# Side-chain replacements in a minibinder against a predicted nucleotidyltransferase from Eubacteriales

Target sequence, possibly one domain of the protein: MKIDESISFLEGTTKTFIAEKIQYLISRIPDLEYIILFGSYARTEQTIKSDIDLMAITSCIPDRLLRGDLCSEFDEENIDLVFYDIETFRNSECLLVSQVKKEGIVLWKKK

Starting binder sequence: SLLRRLFRFLEQLIAKSKKNYTPRIVKINGVPYIIVIDEKGNMVAIFDKTELAFLEDSIEKNQ

Folding the sequences together gives this model.
């Protein structure tokens, strides 16, 4: 429900694809709190060659093995996935997080 | 791409340190990592994207 509204600006097949990936992340990551779209897709500047940029914000960062598996699977589908914990994200002033805070679209939020 | 951004961040960090280190992107079982190699060819650090992003956060917080 909320997912469809936050990405209503995207082409229909892309919307369905992203929604399926979000459900997959929810099923694989027990500590997931937010999924945020950023980058060219969030700015509506994407081309056919653009990667989809997703940040998965968690209460506890998945271990390196799970992060690696998910990142590799998503890379094969041109999704650039990165993880942050809530506290680091909230307190960060780095360029990446500043970009996400400025342009990010929350695709899913726990509860 | 985010990996390229983080790689360039690491290059700049190494240049500031004046250590003779070389960063490389490697794939291990399909997963990309960035490793840092010293002048003798030893790996002195390895990061995935999340870990390198956290390194950037740590450095900027101390600036």
């Amino acid at each position: 429900m909320k997912i469809d509204e936050s990405i209503s600006f995207l082409e229909g097949t892309t919307k369905t694809f992203i929604a399926e990936k979000i459900q997959y992340l929810i099923s694989r990551i027990p500590d997931l709190e937010y999924i945020i779209l950023f980058g060219s897709y969030a700015r509506t500047e994407q081309t056919i060659k653009s990667d989809i940029d997703l940040m998965a914000i968690t209460s506890c960062i998945p271990d390196r093995l799970l992060r690696g598996d998910l990142c590799s699977e998503f890379d094969e589908e041109n999704i650039d996935l990165v993880f942050y914990d809530i506290e680091t994200f909230r307190n960060s002033e780095c360029l990446l997080v500043s970009q996400v805070k400025k342009e990010g679209i929350v695709l899913w939020k726990k509860k | 791409s985010l990996l390229r951004r983080l790689f360039r961040f690491l290059e700049q960090l190494i240049a500031k340190s004046k250590k003779n280190y070389t960063p490389r992107i490697v794939k291990i079982n399909g997963v990309p990592y960035i490793i840092v190699i010293d002048e003798k060819g030893n790996m002195v650090a390895i990061f995935d994207k999340t870990e390198l992003a956290f390194l950037e956060d740590s450095i900027e917080k101390n600036q």

Every structure and binding outcome described here is a computational prediction rather than a measurement.

## The amino terminus and the charged contacts

Trial 1 makes S1N at the binder's amino terminus, where serine only grazes target D51 and D80. It seems that this replacement is inconsequential for predicted binding, and the starting sequence remains the working design. N1 forms a hydrogen bond to target D51, but a bond at a presumably mobile chain end may be worth little.

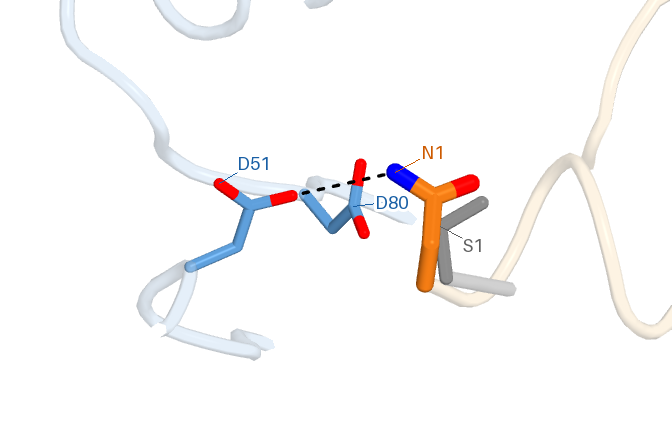
S1N near target D51 and D80, with the old side chain gray, the new one orange and target residues blue, as in all close-ups. In every panel, a dashed line is a polar contact in that particular model; the discussion ignores those that don't recur across predictions.

Trial 2 makes R5L/K49W. Binder R5, in helix 1, hydrogen-bonds to target Q99, while K49, in helix 2, forms a salt bridge with target D80 and bonds to the L81 backbone. Against the working design, the pair is predicted to bind worse and is dropped. No reliable pose emerges. Removing two positive side chains with polar partners is a plausible cause, though their shares cannot be separated.

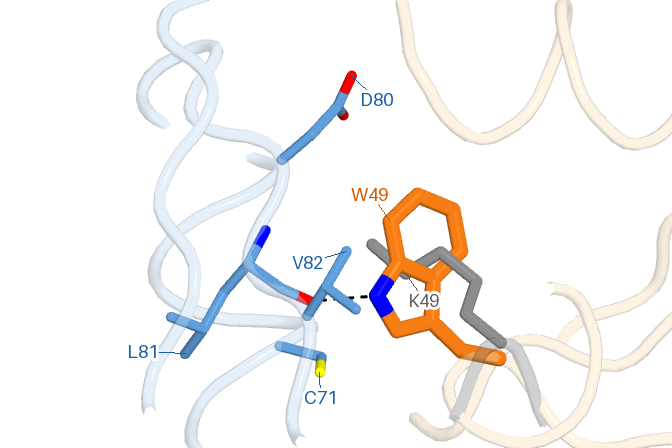
K49W with target C71, D80, L81 and V82.

Trial 3 makes E51I/F54T in helix 2. Binder E51 forms salt bridges with target R64 and R67, and F54 lies against target I61, Y84 and T88. This combination tends to weaken predicted binding and leaves the binder's placement uncertain. Isoleucine cannot pair with arginines, and threonine offers much less nonpolar surface than phenylalanine, so either replacement could be responsible.

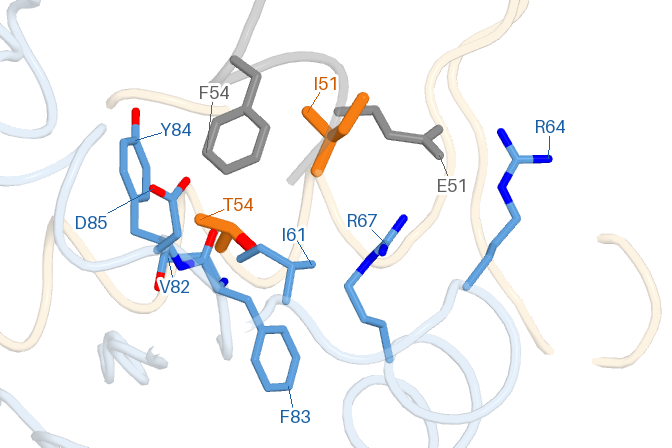
E51I/F54T laid onto the earlier design's pose, with target I61, R64, R67 and Y84.

## Helix 2 and the surface around target Y84

Trial 4 makes D48A/D57S. Binder D48, in the loop before helix 2, pairs with target R67. Binder D57 hydrogen-bonds to target Y84 and S92 and rests against Y84 and C94. Placed in the working design, these replacements appear unfavorable to modelled binding. The pose is unresolved, perhaps because anchoring carboxylates are lost at two separate sites.

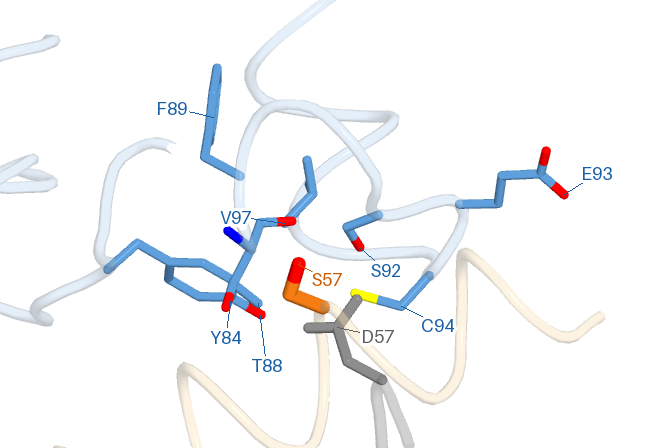
D57S laid onto the earlier design's pose, with target Y84, S92 and C94.

Trial 5 makes F54V/D57M, changing both the binder ring that meets target I61, Y84 and T88 and the aspartate bonded to Y84 and S92. The predicted result is worse than the working design, again without a dependable pose. Valine is short and methionine is a poor hydrogen-bond partner, so both packing and polar contacts may suffer.

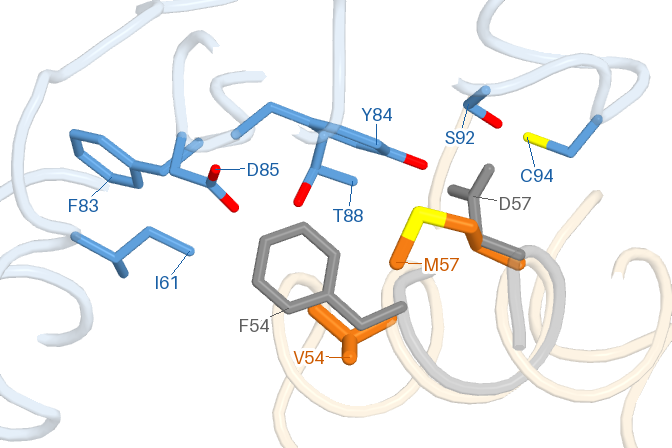
F54V/D57M with target I61, Y84, T88 and S92.

Trial 6 makes F54L alone, at the same contact with target I61, Y84 and T88. This replacement tends to improve predicted binding and enters the working design. L54 keeps those partners, and binder D57 now also touches target T88. The site evidently does not require an aromatic ring. Leucine may fit more easily while retaining enough reach, and it is well suited to a helix.

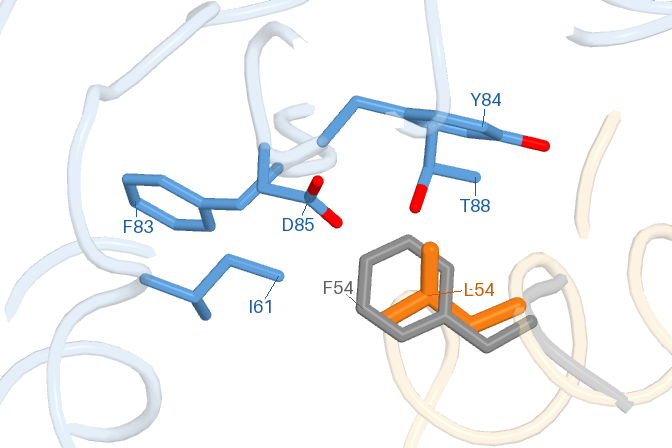
F54L with target I61, Y84 and T88.

## The end of helix 2 and the contacts with target R64 and R67

Trial 7 makes E56M/K61N. Binder E56 has no persistent target contact, and K61 rests on target N91. It seems that the pair favors predicted binding, and both replacements are carried forward. M56 packs against target L96, N61 bonds to the target E93 backbone, and binder E60 gains a bond to the L95 backbone. These additions presumably outweigh the loss of binder K49's bond to L81, A53's packing on Y84 and D57's on T88. Neither replacement can be credited alone.

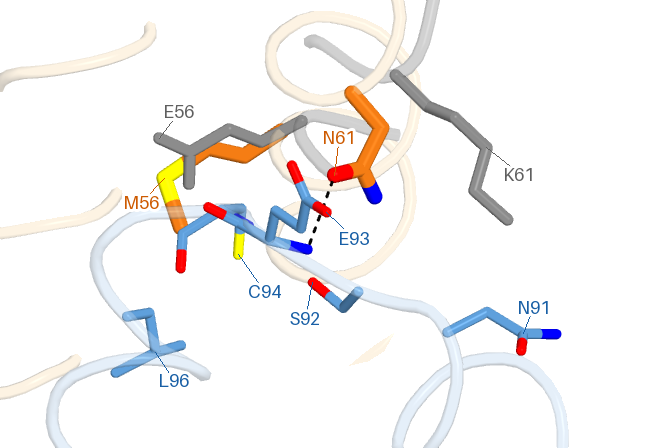
E56M/K61N with target N91, E93 and L96.

Trial 8 makes D48S/A53T. Binder D48 holds its salt bridge with target R67, whereas A53 only brushes target V82 and Y84. Relative to the working design, computed binding is worse. S48 still hydrogen-bonds to R67 and T53 packs against V82 and Y84, but binder L2 loses contact with target L96. A neutral hydrogen bond may be a poor substitute for the charge pair, or the bulkier threonine may displace nearby packing.

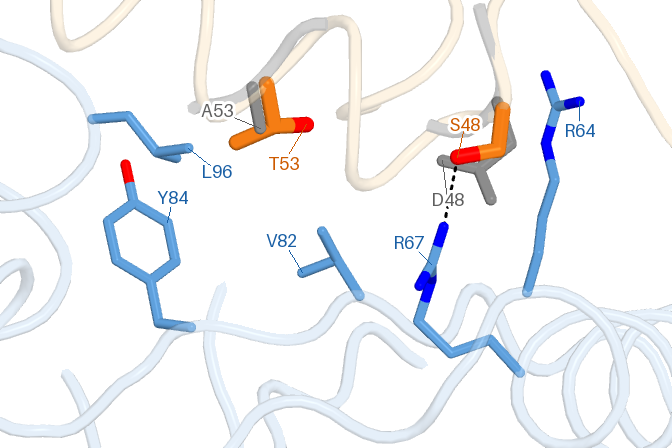
D48S/A53T with target R67, V82, Y84 and L96.

Trial 9 makes E51K/E60L. Binder E51 bridges target R64 and R67, while E60 touches target C94 and bonds to the L95 backbone. Together the replacements tend to weaken predicted binding severely, and no trustworthy pose is found. Lysine would put a positive charge beside two arginines, and the leucine side chain cannot hydrogen-bond, so both are chemically plausible causes.

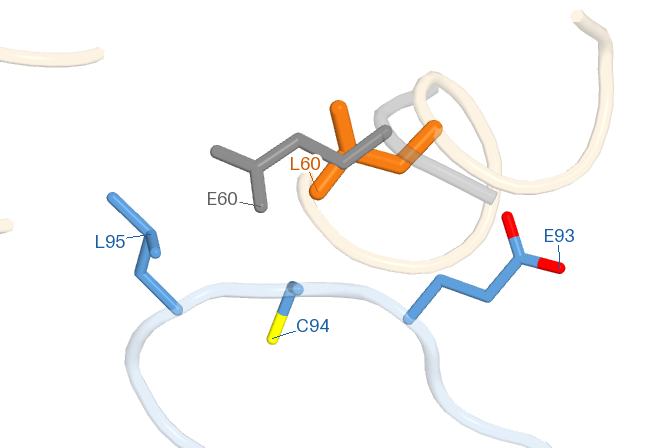
E60L with target E93, C94 and L95.

Trial 10 makes Y33M/E60L, changing a binder strand residue that just reaches target R64 along with the glutamate that contacts C94 and L95. This pair appears unfavorable to predicted binding. M33 remains marginal, and L60 keeps the C94 contact but lacks the bond to L95. Binder N61 also loses its bond to target E93. Although binder K49 and D57 recover their contacts with L81 and T88, weaker attachment to the target backbone at E93 and L95 probably matters more.

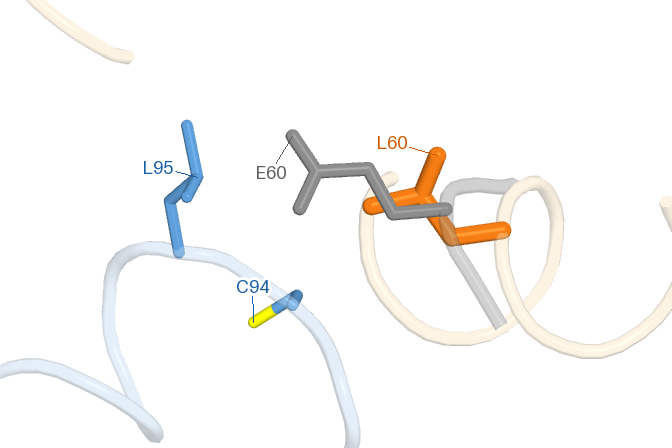
E60L with target C94 and L95.

Trial 11 makes S58E/E60Q. Binder S58 has no lasting target partner, and E60 contacts target C94 and the L95 backbone. Compared with the working design, the variant is predicted to bind better and takes its place. Q60 preserves both contacts, while E58 stays off the target. Binder K49 regains its bond to target L81, and N61 adds one to target S92. Position 60 thus seems able to do without a charge if it can still hydrogen-bond, although E58 may also contribute, perhaps by stabilizing the helix.

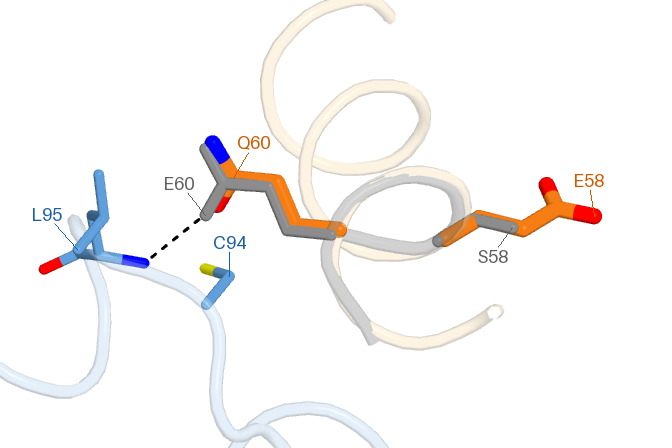
S58E/E60Q with target C94 and L95.

## The central contacts and the binder's sheet

Trial 12 makes L54V in the binder, whose leucine now packs mainly against target Y84. This single replacement tends to reduce predicted binding sharply. V54 has no stable target contact, and new packing between binder T50 and target I61 does not compensate. Valine is probably too short here, and its branching near the backbone is less suited to a helix.

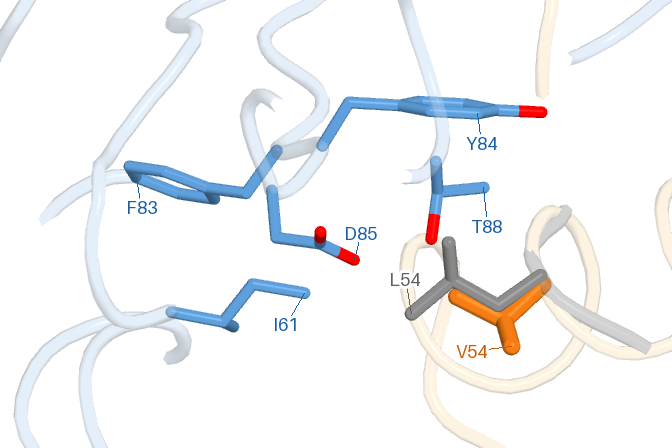
L54V with target I61, Y84 and T88.

Trial 13 makes D48F, replacing the binder aspartate paired with target R67. It seems that phenylalanine here is highly unfavorable to predicted binding, and the complex cannot be modelled with confidence. The likely reason is that a bulky, uncharged ring removes the salt bridge and may crowd the target helix.

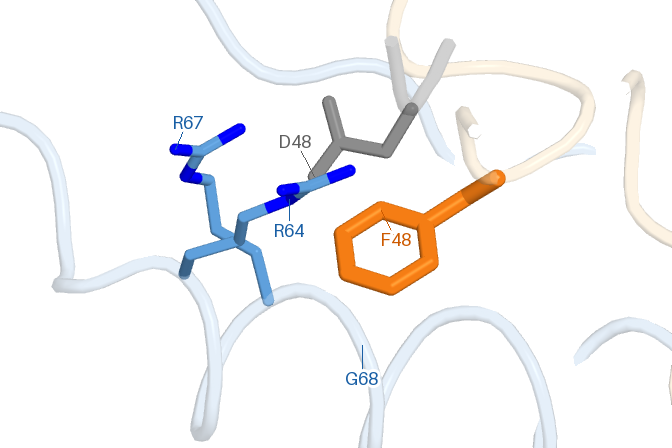
D48F with target R64, R67 and G68.

Trial 14 makes I34V/K40N, in the binder's second strand and a loop, where neither residue has a sustained target contact. Against the working design, predicted binding is better, and both replacements are retained. The new residues also stay off the target, and binder M56 loses its packing on target L96. The contacts do not explain the gain, which might arise within the binder's own fold.

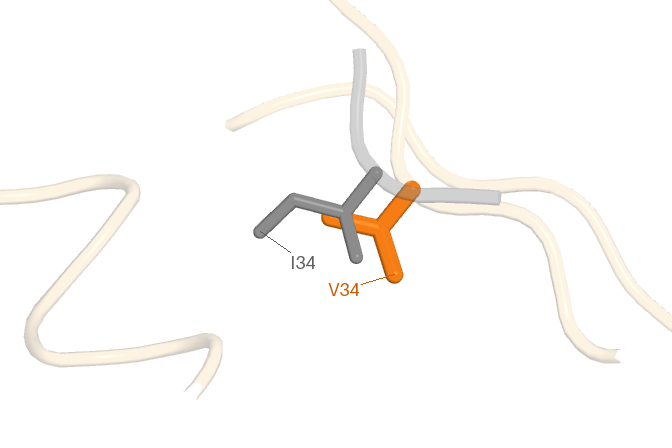
I34V, with no target residue close enough to be drawn.

Trial 15 makes L54V/Q60L. Binder L54 rests on target Y84, and Q60 contacts target C94 and the L95 backbone. The combination tends to worsen modelled binding greatly. V54 scarcely reaches Y84, L60 keeps only the C94 contact, and binder N61 loses its bond to target S92, while T50 gains contact with target I61. Since L54V alone has a large predicted cost, this trial says little about leucine at position 60.

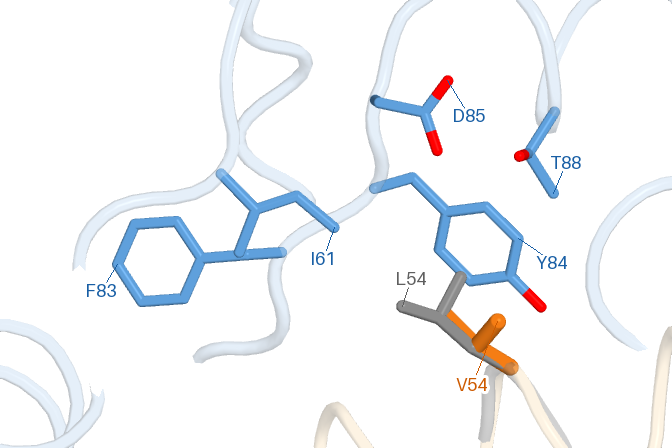
L54V with target I61, F83, Y84 and T88.

Trial 16 makes D57V, replacing the binder aspartate that bonds to target Y84 and S92 and touches C94. In the working design, this appears strongly unfavorable to predicted binding. Packing actually spreads: V57 meets target Y84, T88, S92 and C94, binder A53 touches Y84 and bonds to it through its backbone, and L54 reaches target I61. However, the aspartate's hydrogen bonds disappear, as does binder N61's bond to target E93. Added nonpolar contact apparently cannot replace these polar interactions.

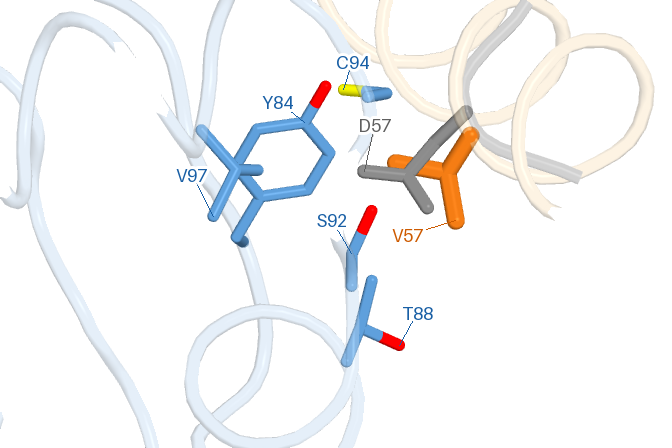
D57V with target Y84, T88, S92 and C94.

## The third strand and the flanks of helix 2

Trial 17 makes I46S/F47Y in the binder's third strand. The I46 backbone bonds to target R64, which F47 only skims. Predicted binding is about equivalent to that of the working design, which stays unchanged. S46 keeps the backbone bond and adds a side-chain bond to R64, Y47 remains peripheral, and binder E51 packs against R64. The extra bond may add little at an arginine that already has partners.

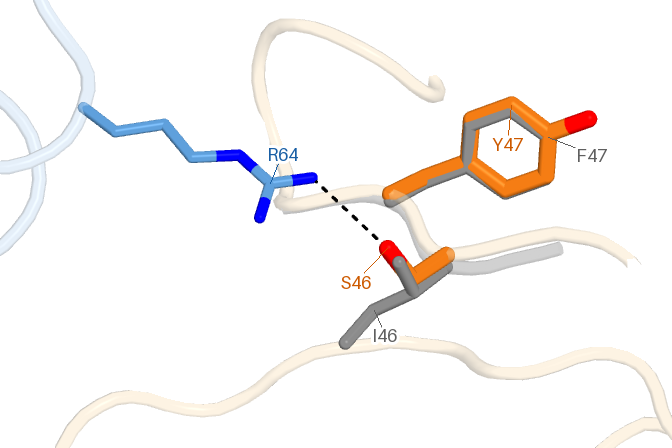
I46S/F47Y beside target R64.

Trial 18 makes D48E/N61M. Binder D48 pairs with target R67, and N61 bonds to target S92 and the E93 backbone. This pair tends to leave predicted binding much as it was and is not adopted. E48 preserves the salt bridge, while M61 exchanges hydrogen bonds for packing against S92 and E93. Both positions seem to allow some latitude, although opposing effects could cancel.

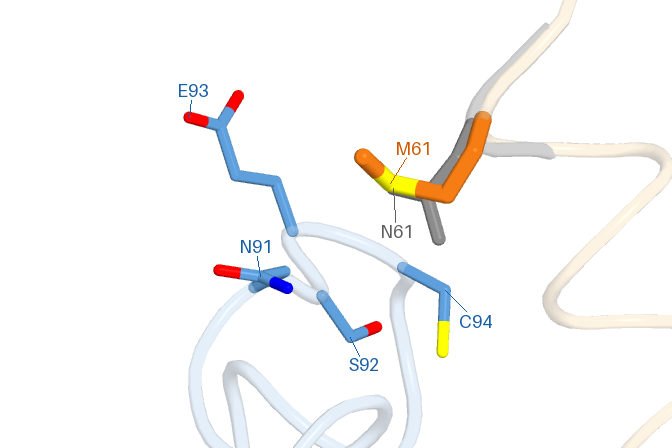
N61M with target N91, S92, E93 and C94.

## What the predictions favor at this target

The best design comes from trial 14 and carries I34V/K40N/F54L/E56M/S58E/E60Q/K61N. It is predicted to bind far better than the starting design, with a confidently modelled interface.

Final binder sequence: SLLRRLFRFLEQLIAKSKKNYTPRIVKINGVPYVIVIDENGNMVAIFDKTELALLMDEIQNNQ

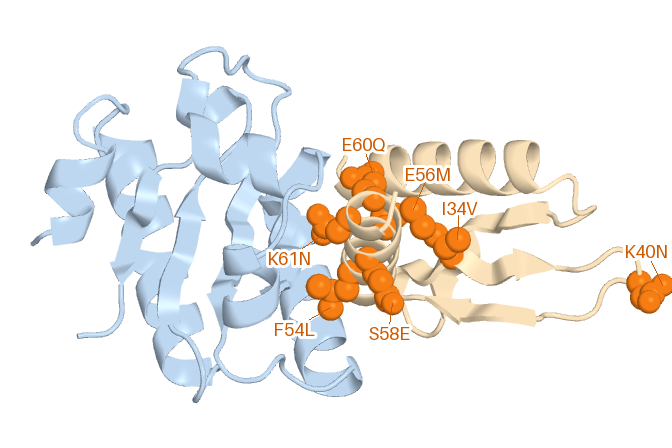
The final complex, with the target pale blue, the binder pale orange and side chains that differ from the start as orange spheres.

The predictions favor a binder whose second helix and preceding loop match the target's charges and hydrogen-bonding groups. Acidic residues at binder positions 48 and 51 meet target R67 and R64, with either aspartate or glutamate apparently acceptable at 48. Binder K49 pairs with target D80, and R5 bonds to target Q99. The evidence for positions 5, 49 and 51 comes only from paired replacements.

Around target Y84, the preferred arrangement is leucine at binder position 54 for packing and aspartate at 57 for hydrogen bonds to Y84 and S92. Binder Q60 and N61 attach the helix end to target S92 through L95, with position 61 seemingly the more tolerant. Supporting contacts, untested by replacement, include binder T50 against target R67 and F83, L2 against V82 and L96, and F9 against L95.

The clearest replacements to avoid are valine at binder position 54 or 57 and phenylalanine at 48. Lysine at 51 and leucine at 60 are also suspect, though neither is tested alone. Overall, the predictions favor preserving the central salt bridges and hydrogen bonds over trading them for more nonpolar contact.